Engineer: The target is the HEPN AbiU2-like domain-containing protein from Pseudomonadota.

Target sequence: MSEEKLKKLLGRTADLHKAVQTHVCNLNPFEDCRSQVSFQAGLLSLEHATGAFVLINSNLLPSAYALMRPQYESLVRGIWVLHTANDSWVEKLGKPLTVETARRANEGPMLAEMLKGLEASSTAPQGIVGQLKEYRDVTWKALNSYAHGGLHPMARTVSGYPAQLSYDVVRNSNAVVALTTQLLSILTGDPRHMNPVRKLHVEFADCLPIVGYR

Starting minibinder: MKKLKAIYPFFYNVDEDGEEIAEEVEKKAKEIIEKYKGKYEVYFDYFKDDDGYVNFVIRVVDVDD

Here is the predicted structure of the unmutated complex.
């Protein structure tokens, strides 16, 4: 039963990723550094989602699960850069990659600090912040529940991973993909590019939570 | 060079969200305009499709000078 639902979800997830790529590939963010850095963080989130999906389809589940946090954090960073990060942080994050700039980028705020900054922000839409916290809580709950049941290598060797865990993880990853697609579209400043994201939520509602207005 | 200071997307459908949503968005937009006027340029863009989905975005731009 759960195996059949998971197989259907994986097929729909492939369709979702294709639709997202078709939409995103021609988007042009506003040209300023803040918009560019935010856009790149969103693209990185989508890259992690793609990687996790490939790993799940290859039955490499621990590696796929390890990408859930980076996927989510990259989205949060994109939203934080757009609404909250001061110009000093934006400049640091926007510099070309070198050993020094990579080291400084790793000194950036942790996920909890970014979410706290977004909660306190007078410019960040609080509906989106609420969605971010809800998706984190649901995703971590699913992964932590399995961890309490023993993700020890021996348990994995003997019993494997439940299809229900993969089902929950994929669905939550898809919600992050949808919200990331919304961020990338917002960064264009063009409401015509934002409209297809709403239709994507409707078309793919069967494989992601309904994203509410606001 | 112009820099994006803030962006406020609104997305709604009166038939799904209720008729009052458009008034709530207008009120929020006026608050945003008041917050930034005189210091920043504020741009509005609007799109409503055939199914009644509205995308409305406010962009606040810092004009260097």
């Amino acid at each position: 039963m759960s195996e059949e639902k998971l197989k259907k979800l994986l097929g729909r997830t492939a369709d979702l990723h294709k639709a997202v790529q078709t939409h995103v590939c021609n988007l042009n963010p506003f040209e300023d550094c803040r918009s560019q850095v935010s856009f790149q963080a969103g693209l990185l989130s989508l890259e992690h989602a793609t990687g996790a999906f490939v790993l799940i389809n290859s039955n490499l589940l621990p590696s796929a699960y390890a990408l859930m946090r980076p996927q989510y954090e990259s989205l949060v960073r994109g939203i934080w850069v757009l609404h909250t990060a001061n110009d000093s942080w934006v400049e640091k994050l926007g510099k070309p990659l070198t050993v020094e700039t990579a080291r400084r980028a790793n000194e950036g705020p942790m996920l909890a600090e970014m979410l706290k900054g977004l909660e306190a922000s007078s410019t960040a839409p609080q509906g989106i912040v609420g969605q971010l916290k809800e998706y984190r809580d649901v995703t971590w709950k699913a992964l932590n529940s399995y961890a309490h049941g023993g993700l020890h290598p021996m348990a994995r060797t003997v019993s494997g991973y439940p299809a229900q865990l993969s089902y929950d993880v994929v669905r939550n990853s898809n919600a992050v993909v949808a919200l990331t697609t919304q961020l990338l579209s917002i960064l264009t400043g063009d409401p015509r590019h934002m409209n297809p994201v709403r239709k994507l939520h409707v078309e793919f509602a069967d494989c992601l939570p309904i994203v509410g207005y606001r | 060079m112009k820099k994006l200071k803030a962006i406020y997307p609104f997305f709604y459908n009166v038939d799904e969200d209720g008729e009052e949503i458009a008034e709530e968005v207008e009120k929020k937009a006026k608050e945003i305009i008041e917050k930034y006027k005189g210091k920043y340029e504020v741009y509005f863009d609007y799109f409503k499709d055939d199914d009644g989905y509205v995308n409305f975005v406010i962009r606040v731009v810092d004009v260097d000078d």

Analyst: All structures and binding changes here are computed predictions, not laboratory measurements.

Engineer: What does D45R do on the binder's second strand?

Analyst: The starting design has no reliable placement, so Asp45's contacts are unknown. The mutant is predicted to bind more tightly and becomes the current lead. Arg45 rests against target Pro191, perhaps because its longer chain supplies packing that aspartate cannot.

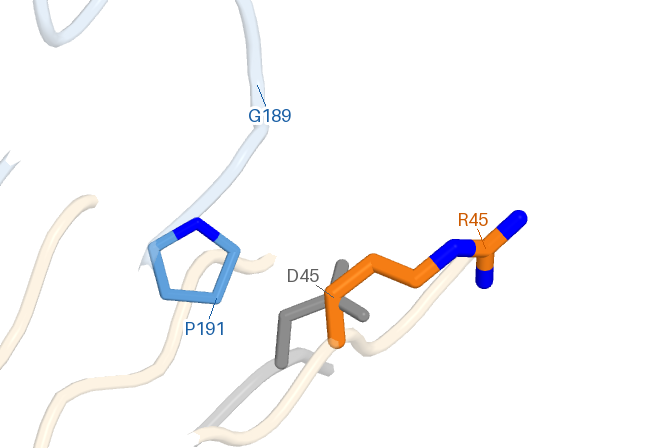
D45R beside target Gly189 and Pro191, with the old side chain gray, the new one orange and target residues blue. Only one of the repeated predictions is pictured each time, with dashes for its possible hydrogen bonds; the text counts only contacts that most of the models share.

Engineer: How about F11L with D51K?

Analyst: First-strand Phe11 lies against target Arg198 and Arg214, while loop residue Asp51 forms a salt bridge with target Lys199. The pair brings a predicted loss, with no dependable pose. Lost aromatic surface or repulsion between lysines could be responsible.

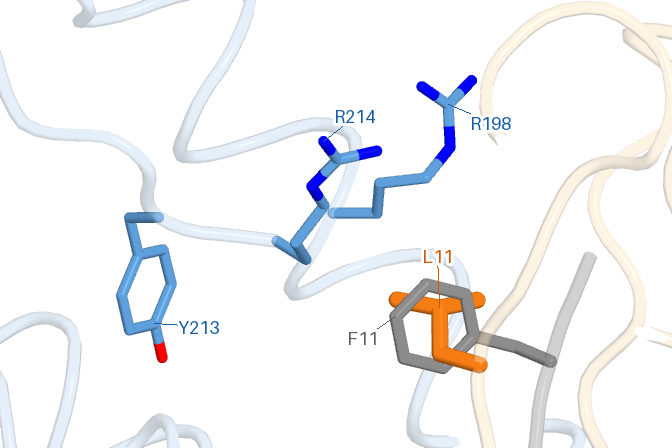
F11L near target Arg198, Tyr213 and Arg214.

Engineer: And V14I with R45Y?

Analyst: Val14, in a loop, has no consistent partner; Arg45 touches target Pro191. By the model, this mutant is less likely to bind. Its placement is uncertain. Position 45 may prefer arginine to tyrosine as well as aspartate, though V14I could contribute.

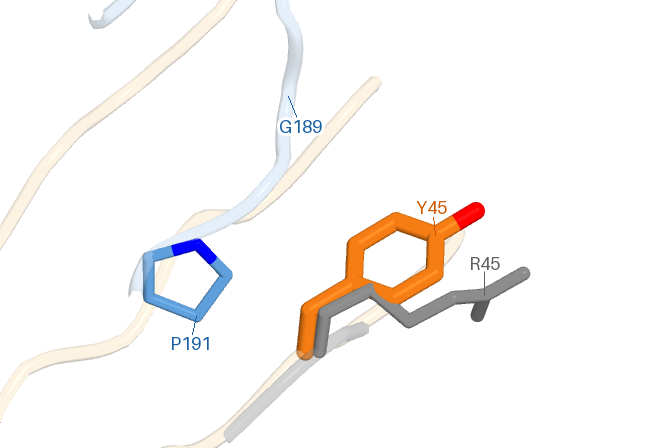
R45Y beside target Gly189 and Pro191.

Engineer: What about A6L, Y12I and N13F, all on the first strand?

Analyst: Ala6 grazes target Thr123, while Tyr12 and Asn13 make no lasting contact. The predicted loss is large, and no clear pose emerges. Leucine might crowd a spot sized for alanine, but this mutant cannot separate the swaps.

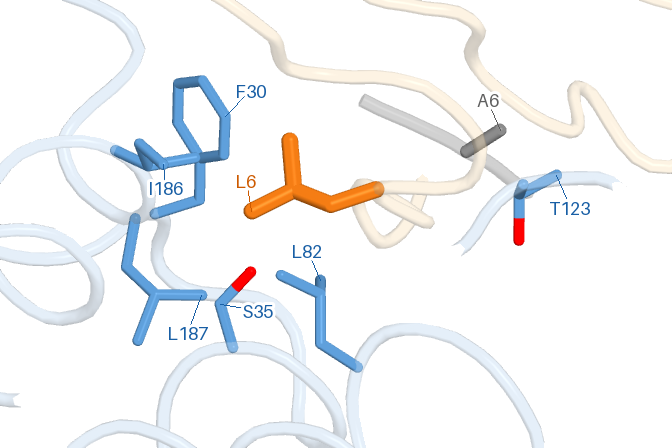
A6L, laid onto the earlier design's pose, among target Phe30, Ser35, Leu82, Thr123, Ile186 and Leu187.

Engineer: What happens with Y8H?

Analyst: Tyr8, on the first strand, leans on target Thr123. Predicted binding is about the same, so the current lead stays. His8 keeps that contact, suggesting either ring serves, although binder Asp49 loses its salt bridge to target Lys199.

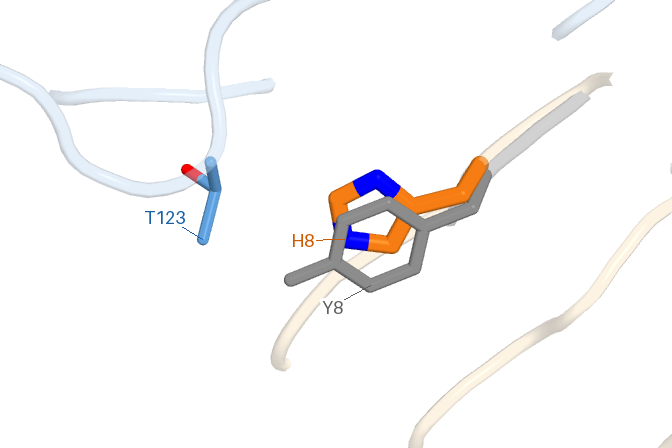
Y8H next to target Thr123.

Engineer: And N13F alone?

Analyst: Asn13 has no regular contact with the target. This mutant is predicted to bind more weakly and cannot be placed reliably, which the contacts don't explain. The drop is smaller than with A6L and Y12I included, so one or both probably add harm.

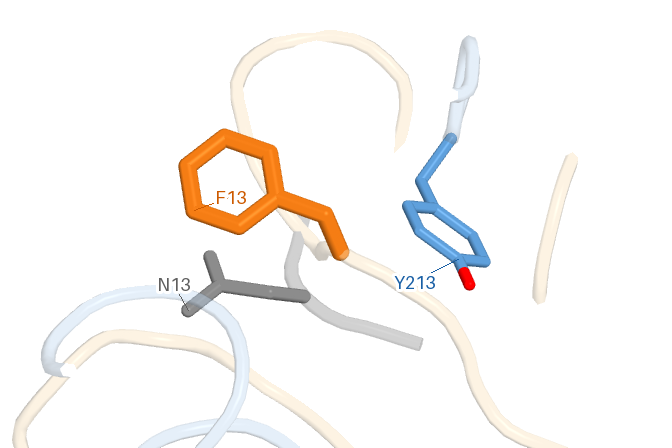
N13F near target Tyr213.

Engineer: How does F11Y fare?

Analyst: Phe11 sits against target Arg198 and Arg214. The prediction is essentially unchanged, and the swap is set aside. Tyr11 retains only Arg198. Binder Asp49 trades its bonds to target Asn195 and Lys199 for a salt bridge with Arg198, so the changes may offset each other.

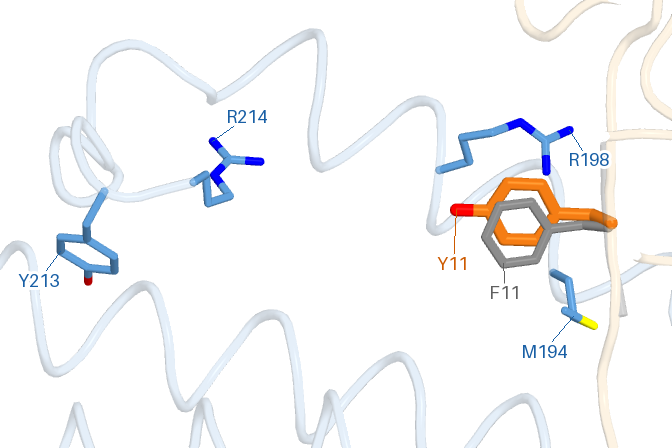
F11Y among target Met194, Arg198, Tyr213 and Arg214.

Engineer: What about D51T with Y53R?

Analyst: Asp51 pairs with target Lys199, and third-strand Tyr53 brushes target Asn195 and Arg198. The model rates this mutant far less likely to bind and gives no trustworthy pose. Removing an acid while adding arginine plausibly suits this positively charged helix poorly.

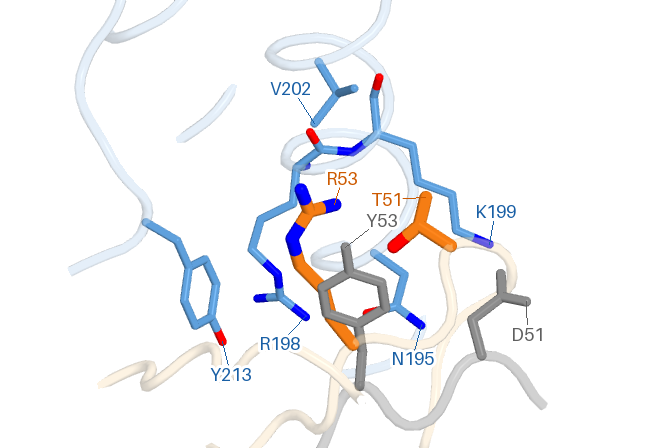
Y53R and D51T, laid onto the earlier design's pose, near target Asn195, Arg198 and Lys199.

Engineer: And K3Y with D51L?

Analyst: First-strand Lys3 forms a salt bridge with target Asp87, as Asp51 does with target Lys199. A large predicted loss follows, leaving the placement unresolved. Neither replacement is charged, so losing either bridge could matter.

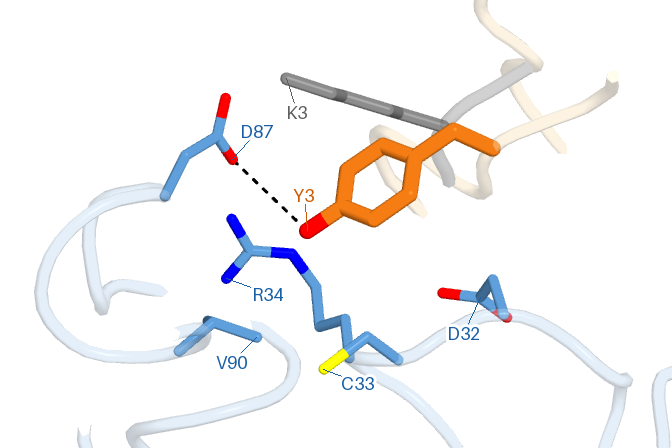
K3Y near target Asp32, Arg34 and Asp87.

Engineer: What do F11I and D17P do?

Analyst: Phe11 contacts target Arg198 and Arg214; loop residue Asp17 has no stable partner. The mutant is predicted to bind much more weakly, with no convincing pose. Isoleucine, like leucine, lacks a flat ring to lay against arginine, though proline might also distort the loop.

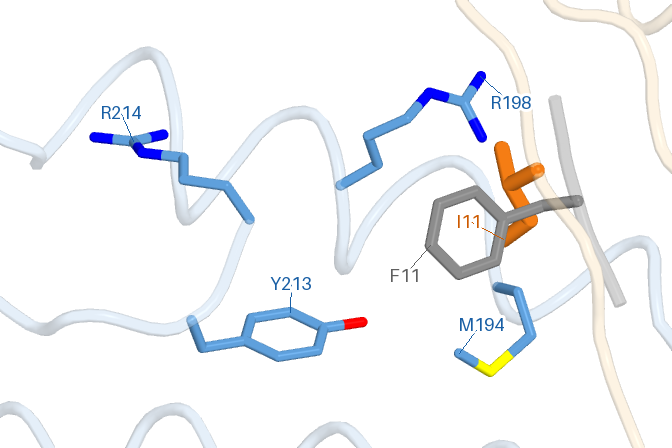
F11I among target Met194, Arg198, Tyr213 and Arg214.

Engineer: How about Y8F, F11Y and F47H together?

Analyst: Tyr8 meets target Thr123, Phe11 meets target Arg198 and Arg214, and second-strand Phe47 meets target Pro191 and Arg192. The predicted gain is large, making this the current lead.

All three new rings keep those partners. Tyr11 adds a hydrogen bond to the backbone of target Tyr213, and its own backbone bonds to Arg214. Binder Leu4 gains a backbone hydrogen bond to target Arg34, and binder Asp51 bonds to target Asn195, while binder Asp49 loses its bridge to target Lys199. Keeping rings while shifting polar groups may seat the sheet better. F11Y alone is neutral, so the gain seems to need at least one other swap.

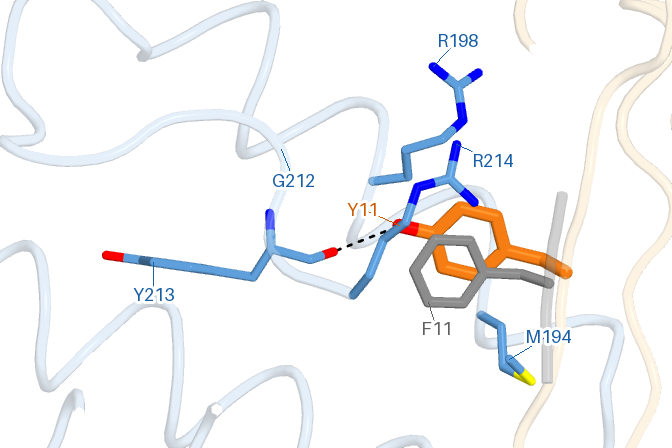
F11Y beside target Met194, Arg198, Gly212, Tyr213 and Arg214.

Engineer: What does V57I do?

Analyst: Val57, on the third strand, touches target Gly189 and Pro191. This mutant is more likely to bind, by the model, and takes over as the current lead. Ile57 also reaches target Asp190 and Met194, although binder Asn55 leaves Pro191. The extra carbon probably fills space where the target's loop joins a helix.

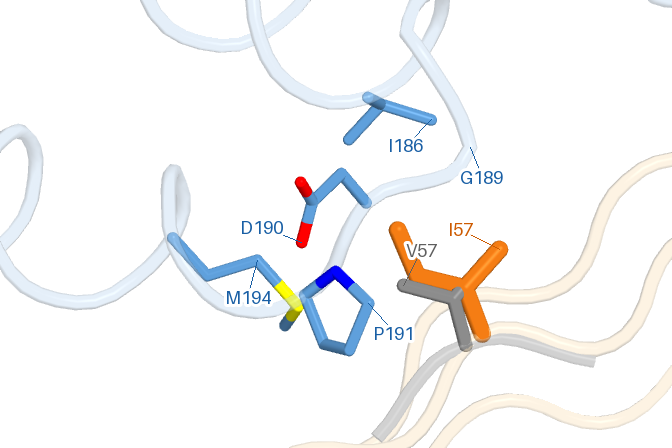
V57I among target Ile186, Gly189, Asp190, Pro191 and Met194.

Engineer: And L4K?

Analyst: First-strand Leu4 hydrogen-bonds through its backbone to target Arg34. Predicted binding is far weaker. Lys4 keeps that bond and touches target Asp32, but binder Arg45 loses its packing and salt bridge with target Asp190. A positive charge beside Arg34 may nudge the sheet out of position.

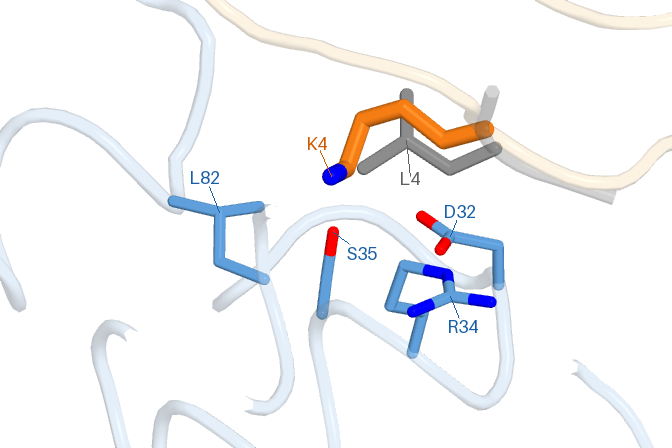
L4K near target Asp32, Arg34, Ser35 and Leu82.

Engineer: What about P9V with N55D?

Analyst: First-strand Pro9 rests on target Ile186 and Met194. Third-strand Asn55 touches Met194 and hydrogen-bonds to target Arg198. The pair yields a predicted gain and is kept in the current lead.

Val9 retains only Ile186, while Asp55 keeps Met194 and forms a salt bridge with Arg198. Binder Tyr53 gains contact with target Asn195; binder Lys3 and Tyr11 lose target Asp87 and Met194, respectively. Charge pairing may help, as may valine's better fit to a strand, but neither swap is isolated.

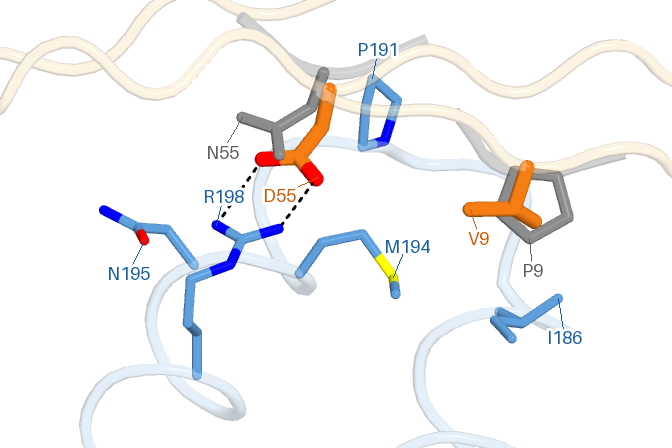
N55D and P9V among target Ile186, Pro191, Met194, Asn195 and Arg198.

Engineer: How does E16I fare?

Analyst: Loop residue Glu16 has no persistent target contact. Predicted binding holds roughly level, so the current lead stands. Ile16 finds no partner either, probably lying outside the interface, though binder Ile57 loses contact with target Met194.

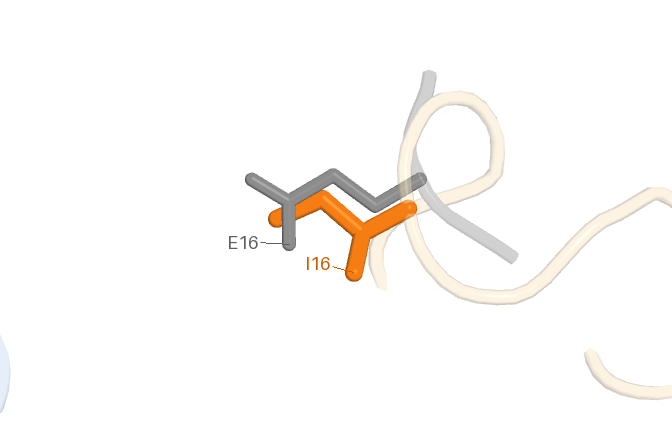
E16I, with no target residue close enough to draw.

Engineer: Which design comes out best overall?

Analyst: The one carrying Y8F, P9V, F11Y, D45R, F47H, N55D and V57I. It has a confidently modelled interface and is predicted to bind far more tightly than the start.

Its sequence: MKKLKAIFVFYYNVDEDGEEIAEEVEKKAKEIIEKYKGKYEVYFRYHKDDDGYVDFIIRVVDVDD

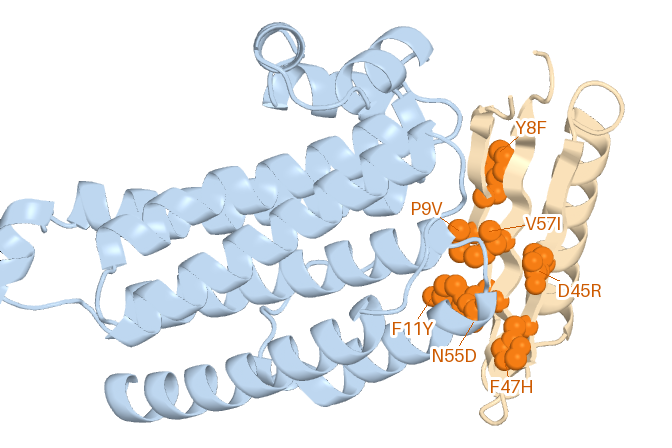
The whole final complex, with the target pale blue, the binder pale orange and side chains that differ from the start as orange spheres.

Engineer: What does this target want from a binder?

Analyst: The predictions favor a sheet with a largely hydrophobic first strand: Leu4 against target Asp32 and Arg34, Ile7 against target Leu82 and Ile186, and Val9 against Ile186. Rings suit binder positions 8 and 11, facing target Thr123 and Arg198.

Around target Pro191, they favor arginine at binder position 45, a ring such as histidine at 47, and isoleucine at 57, while binder Arg59 meets target Phe30. Binder Asp49, Asp51, Tyr53 and Asp55 offer acidic and aromatic partners to the target helix bearing Asn195 and Arg198.

The predictions argue against lysine at binder position 4, phenylalanine at 13 and aspartate at 45. Less certainly, because those swaps come only in combinations, they disfavor an aliphatic residue at 11, replacing Asp51, or adding positive charge opposite target Arg198 and Lys199.